Tuning a minibinder against a Pseudomonas Ada domain protein

The target is an Ada metal-binding domain-containing protein from Pseudomonas, and the sequence used here may be just one domain of it.

Target sequence: MSQQPDPCNAYHTDEQRWAAVLARDAAADGAFVYAVKTTGVYCRPSSSARRPRRENVEFFATAEAAEAAGYRPSRRAAGDRLSLIHISEPTRHSL

The site centers on an alanine-rich helix and its neighboring loops, with charged side chains around the edges. The binder is a helical miniprotein of 83 residues.

Starting binder sequence: NEEEEDEEEYEGLSPEEEEENFRLIVMAMAPRNPRALRYYRRFRRLSRRRRRYIIRRFRRALRHPSLERAMMVFMLLVRRLAQ

Co-folded model of the target and the binder:
């Protein structure tokens, strides 16, 4: 009986997570977030954010874990995190 | 100009580090795109200048579409330059 990795297991190691970030792999979104120590933000894996060096990257299973570690959401990626639980401010995005 | 990279996140990589990052991407894609590995073997036989050109084009393609499109760009360029 052979072991077959589940698709959900494609992001279990830091090497797999890093490869997904480098590839901007949308299939990884929701499985983890990455944080950049030099900028203090975290992003989803498919973010269009810049290519940080590996040594400046930390991985977290959730946005909440990244925030607990002191990171803030990237401005470009913040909408994904909040899409289902948005605060009701329907008419004032900006003036 | 939406494609411009922010300098604050951009940290210089050596050519060797760029190739290693590219290798990691290809290895991660192999289960979902088996042709990627065949093209990567051909890519490795190209001159250093051609390899760097292909990686630069691949990275540009990643910025504004999907990984799937960028992999197609990679494989197309290998087919053209390795012939």
């Amino acid at each position: 009986m052979s072991q077959q990795p589940d698709p959900c297991n494609a992001y279990h190691t830091d090497e797999q997570r890093w490869a997904a970030v480098l590839a901007r792999d949308a299939a990884a979104d929701g499985a983890f977030v990455y944080a950049v120590k030099t900028t203090g933000v975290y992003c989803r894996p498919s973010s269009s954010a810049r290519r940080p060096r590996r040594e400046n990257v930390e991985f977290f299973a959730t946005a909440e874990a990244a925030e607990a570690a002191g990171y803030r959401p990237s401005r470009r990626a913040a909408g994904d995190r909040l899409s289902l639980i948005h605060i009701s401010e329907p008419t004032r995005h900006s003036l | 100009n939406e494609e411009e990279e922010d300098e604050e996140e951009y940290e210089g990589l050596s050519p060797e580090e760029e190739e290693e990052n590219f290798r990691l991407i290809v290895m991660a894609m192999a289960p979902r795109n088996p042709r990627a590995l065949r093209y990567y073997r051909r890519f490795r036989r190209l001159s250093r200048r051609r390899r760097r050109y292909i990686i630069r084009r691949f990275r540009r393609a990643l910025r504004h579409p999907s990984l799937e499109r960028a992999m197609m760009v990679f494989m197309l360029l290998v087919r053209r330059l390795a012939q």

In the starting model, the binder's first helix lays N21, L24 and I25 against target L22, while binder I25, L62 and L67 gather around target A23. Salt bridges link binder R32 to target D25, binder E9 to target R50, and binder E17 to target R53.

All structures and changes in binding here are computed predictions, and none has been checked by experiment. Each variant is built on the best design so far, called the reference, and compared with it. Mutations always refer to the binder.

1. Problem: Binder A28, in the first helix, only grazes target A19. What does A28L do? Solution: The variant is predicted to bind much more tightly and becomes the reference. The leucine rests against target Y11, A19 and A20. It probably fills space that a lone methyl group leaves empty, burying nonpolar surface on both partners.

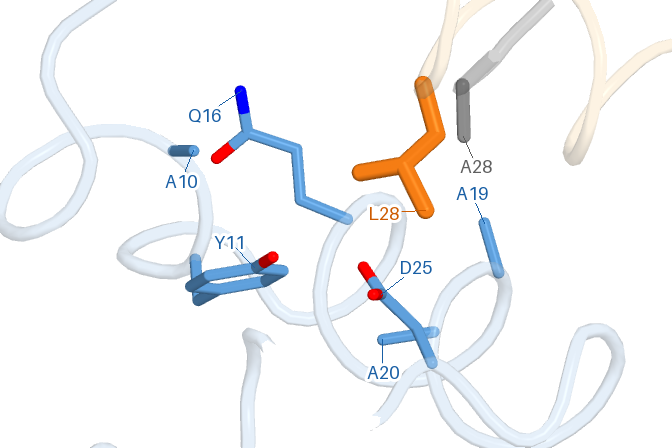
A28L, with the old side chain in gray, the new one in orange and target residues, including Y11, A19 and A20, in blue. Throughout, dashed lines are the polar contacts of just the one model drawn; the description keeps to bonds found in a majority of the models.

2. Problem: Binder L24, a turn earlier in the same helix, lies against target E15. How does L24S fare? Solution: Predicted affinity falls, so the leucine stays. The serine just brushes target E15 and A19, and the binder shifts, bringing its E7 against target R50. A short polar side chain likely cannot replace leucine's packing along the carbon stem of the glutamate.

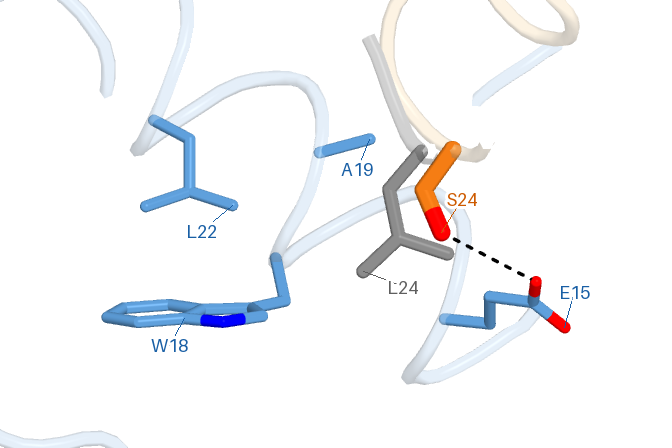
L24S beside target E15, W18, A19 and L22.

3. Problem: Binder L28 touches target Y11, A19 and A20. What happens with its isomer, in L28I? Solution: The predicted effect is negative, and the reference is unchanged. In a shifted pose, isoleucine keeps target Y11 and A19 but trades A20 for Q16. The two side chains are equal in size, which suggests that branching next to the backbone suits this surface less well.

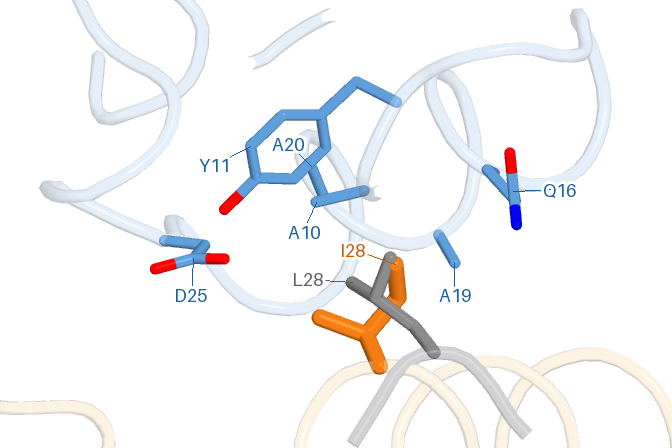
L28I with target residues including Y11, Q16, A19 and A20.

4. Problem: Binder L62, in the third helix, leans on target A23. What follows from L62M? Solution: This variant is predicted to bind more weakly and is set aside. Methionine touches the same alanine, so the contacts do not explain the loss. One possibility is that its more flexible chain costs more to hold still.

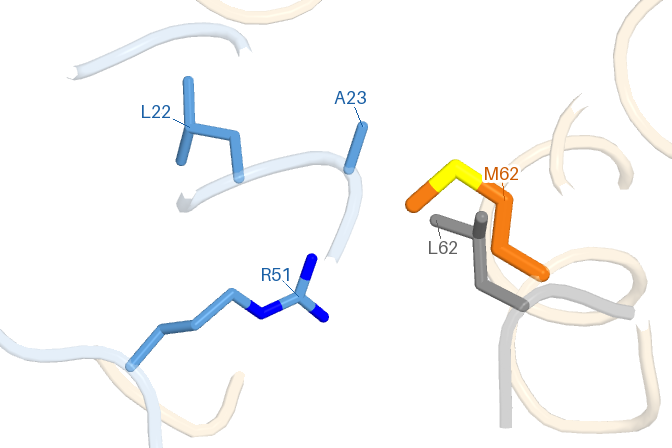
L62M near target L22, A23 and R51.

5. Problem: Binder Y10, in the opening loop, rests on target R51, and binder L24 on target E15. What is the effect of Y10E/L24R? Solution: Predicted affinity falls, and neither mutation is kept. The glutamate hardly reaches target R51, the arginine only skims target W18 and A19, and binder L28 loses target Y11. Both new charges look complementary to the old partners, yet neither forms a salt bridge. Lost packing is a plausible cause, though the blame cannot be divided.

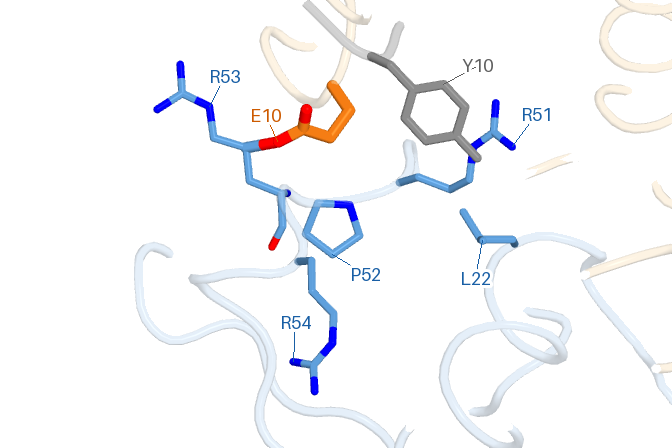
Y10E with target L22, R51, P52, R53 and R54.

6. Problem: Binder I25, in the first helix, sits against target L22 and A23. How does the interface respond to I25Q? Solution: The predicted effect is strongly negative, and isoleucine is retained. The variant cannot be placed reliably on the target, so there are no new contacts to read. Presumably a polar amide is a poor partner for two side chains that offer no hydrogen bonds.

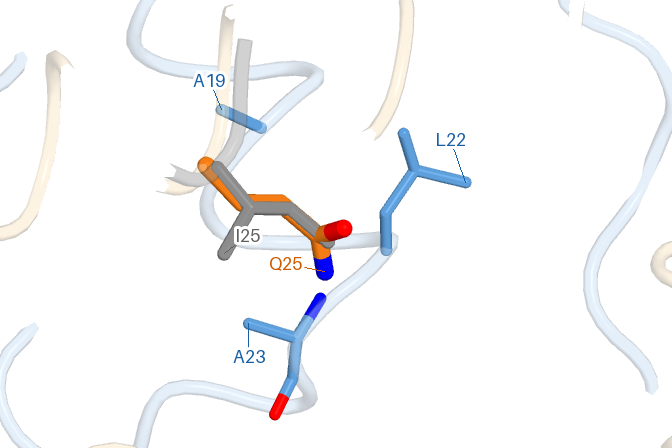
I25Q alongside target A19, L22 and A23.

7. Problem: Binder L24 contacts target E15. What comes of the smaller but still nonpolar L24V? Solution: Predicted affinity falls steeply, and the reference stands. The binder moves, and valine settles on target A19 instead. Nonpolar character alone appears insufficient here: valine has less reach than leucine and is also less at home in a helix.

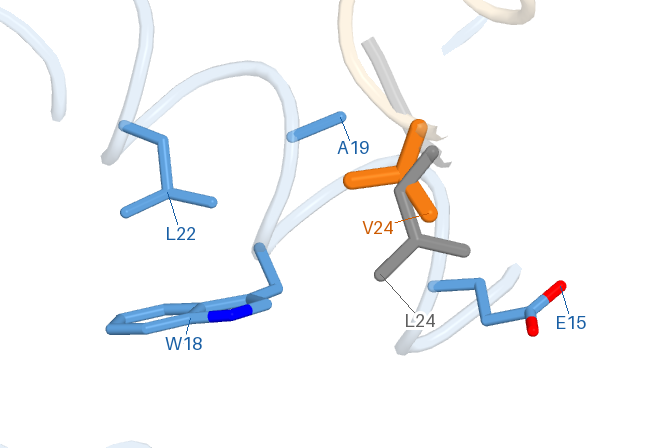
L24V among target E15, W18, A19 and L22.

8. Problem: Binder Y10 touches target R51, while binder L67, in the fourth helix, touches target A23 and D25. What does Y10E/L67F do? Solution: The pair is predicted to bind much more weakly and is dropped. The glutamate makes only glancing contact with target R51, and the phenylalanine keeps target A23 but not D25. Either loss could matter, and this variant cannot separate them.

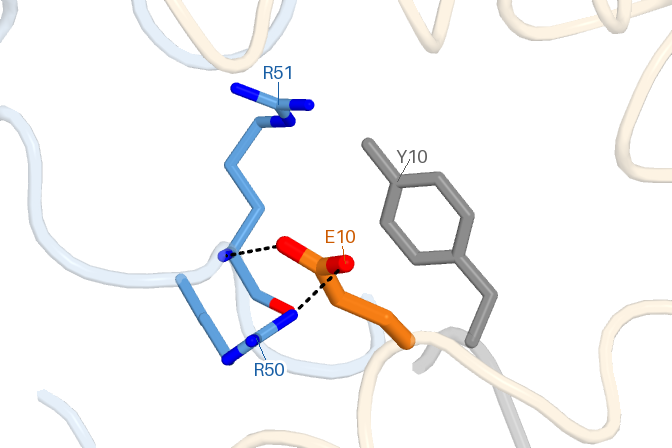
Y10E near target R50 and R51, with the old binder laid onto the new pose.

9. Problem: Binder R32, in the first helix, forms a salt bridge with target D25, and binder R63, in the third, grazes target R24. How does R32E/R63W compare? Solution: The predicted effect is negative, so both arginines remain. The pose shifts and the tryptophan lies against target R24, but the glutamate finds no lasting partner. Losing the salt bridge may outweigh the added packing, although neither mutation is tested alone.

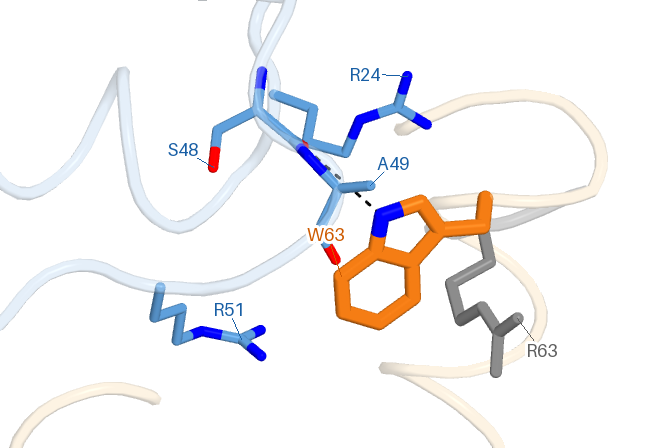
R63W with target R24, S48, A49 and R51.

10. Problem: Binder P65, in the loop between the third and fourth helices, has no lasting contact with the target. Does P65F matter? Solution: Predicted affinity rises, and this variant becomes the reference. The phenylalanine has no stable target contact either, so the contacts leave the gain unexplained. Replacing a rigid proline might affect how the flanking helices settle.

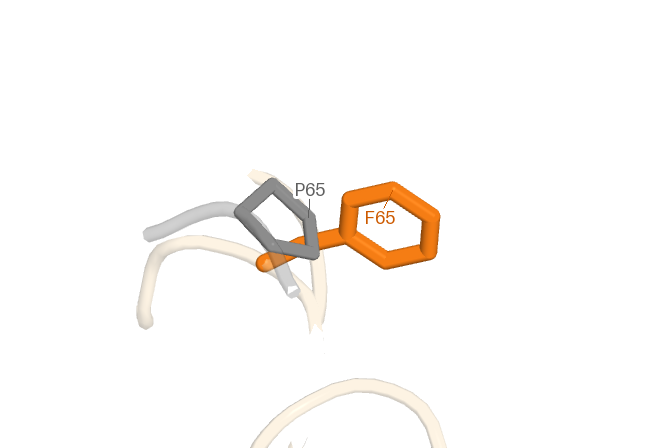
P65F, with no target residue close enough to be drawn.

11. Problem: In the fourth helix, binder L67 meets target A23 and D25, while binder R80 has no consistent target partner. What about L67F/R80L? Solution: The variant is predicted to bind more tightly, and both mutations enter the reference. In a shifted pose, the phenylalanine covers target A23 and D25, binder L80 stays out of the interface, and binder R32 gains a hydrogen bond to target Y11. The broader ring may help, but it cannot take sole credit. L67F is also part of variant 8, which fares badly with a different partner mutation and without P65F.

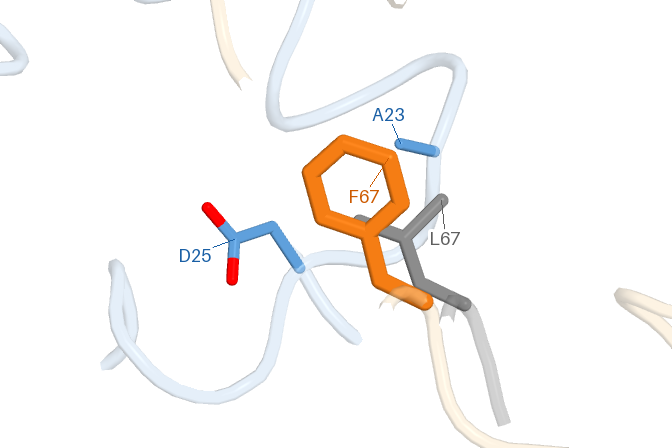
L67F beside target A23 and D25.

12. Problem: Binder E2, near the start of the chain, makes no persistent target contact. What does E2W bring? Solution: Predicted affinity is essentially unchanged, and the mutation is not carried forward. The pose shifts, but tryptophan finds no regular partner either. A large side chain on a probably mobile tail seems to add little.

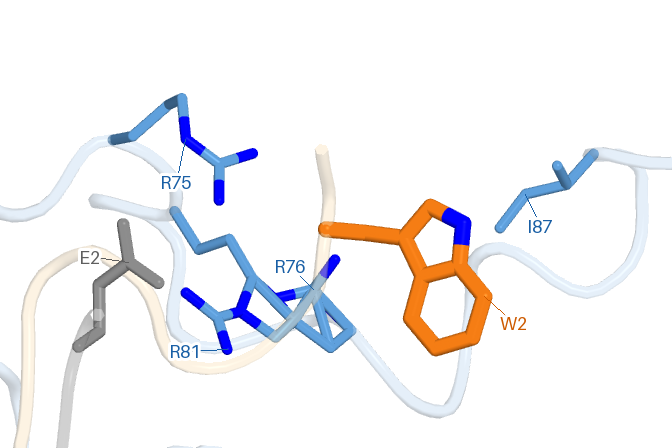
E2W with target R75, R76, R81 and I87, the old binder being laid onto the new pose.

13. Problem: Binder F67 lies over target A23 and D25. How does F67Q turn out? Solution: The variant is predicted to bind far more weakly, so phenylalanine stays. Glutamine touches and hydrogen bonds to target D25 but loses A23. As the binder shifts, its L62 gains a backbone hydrogen bond to target R24 and its L28 loses target Y11. The new hydrogen bonds apparently fail to repay the lost nonpolar packing, perhaps because water already satisfies those groups in the unbound proteins.

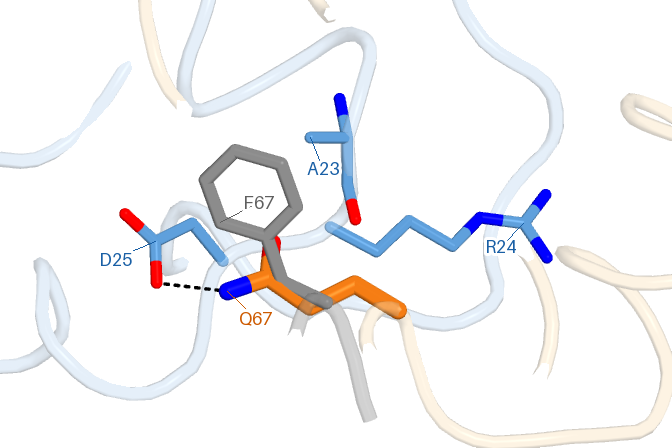
F67Q next to target A23, R24 and D25.

14. Problem: Binder D6, in the opening loop, brushes target R50, and binder L28 now touches target Y11, A19, A20 and D25. What results from D6A/L28F? Solution: Predicted affinity falls sharply, and both mutations are discarded. The alanine has no lasting contact, while the phenylalanine keeps the leucine's partners. The pose changes: binder E3 gains packing and a salt bridge with target R76, binder L62 meets target R24, and binder F67 loses target D25. The larger ring at position 28 may push the binder out of its best fit, but D6A could contribute too.

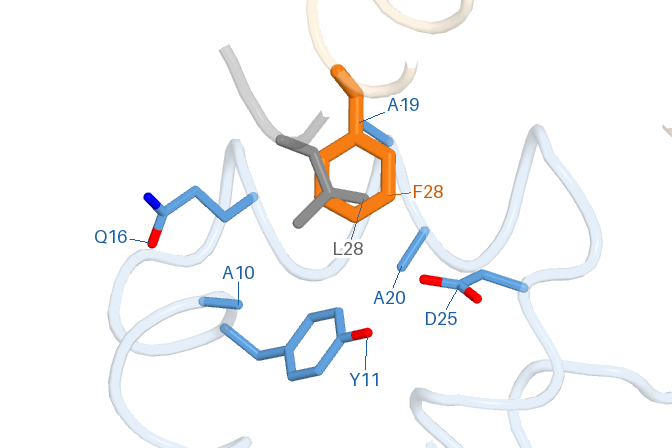
L28F with target residues including Y11, A19, A20 and D25.

15. Problem: Binder L24 still rests on target E15. How does L24V behave now that the reference also carries P65F/L67F/R80L? Solution: The predicted effect is again strongly negative, and leucine is kept. This time no reliable bound arrangement emerges. A large loss in both backgrounds supports the idea that this position depends on leucine's shape.

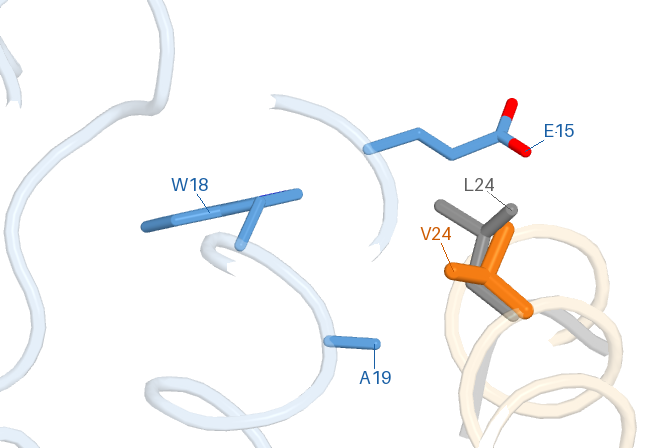
L24V near target E15, W18 and A19, with the variant laid onto the earlier design's pose.

16. Problem: Binder P31, in the first helix, has no stable contact with the target. What does P31I change? Solution: Predicted affinity stays about level, and the reference keeps its proline. Isoleucine reaches target A10, but the pose shifts and binder L28 loses target D25. The gain and the loss may simply cancel.

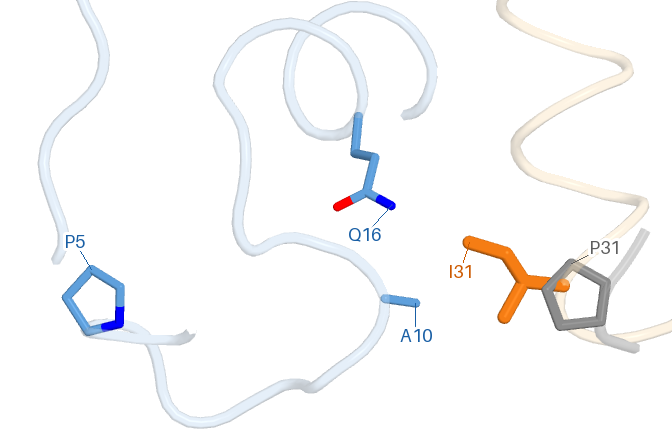
P31I with target P5, A10 and Q16.

The best design overall is variant 11, which carries A28L/P65F/L67F/R80L. It is predicted to bind much more tightly than the starting binder, and its interface is modelled with confidence.

Final binder sequence: NEEEEDEEEYEGLSPEEEEENFRLIVMLMAPRNPRALRYYRRFRRLSRRRRRYIIRRFRRALRHFSFERAMMVFMLLVRLLAQ

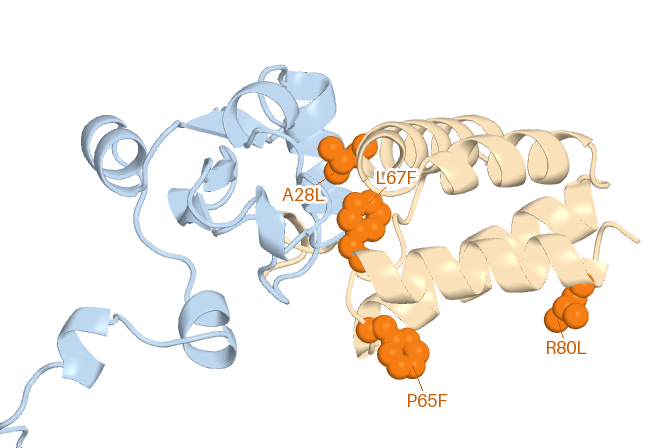
The whole final complex, with the target in pale blue, the binder in pale orange and the side chains that differ from the start as orange spheres.

So what does this target want from a binder? The predictions favor well-fitted nonpolar side chains over its alanine-rich helix. The clearest case is leucine at binder position 28, which covers target Y11, A19, A20 and D25 and outperforms both alanine and isoleucine. Binder position 24 favors leucine against target E15, and position 25 favors isoleucine over glutamine against target L22 and A23. Binder L62 and F67 complete the cluster around target A23, while binder Y10 and N21 rest on target L22.

At the edge, the favored design keeps binder R32, which pairs with target D25 and hydrogen bonds to target Y11. Binder E68 puts a like charge near that same aspartate, a possible weakness that remains untested. P65F improves predicted binding without a direct contact, and R80L does so only as far as can be judged from its pairing with L67F.

The predictions argue against polar replacements at binder positions 24, 25 and 67, and against branching next to the backbone at 24 and 28. Variants containing Y10E, R32E or L28F also fare worse, though each always comes with a second mutation. In these models, a new hydrogen bond or a peripheral salt bridge does not make up for disturbed packing at the center of the site.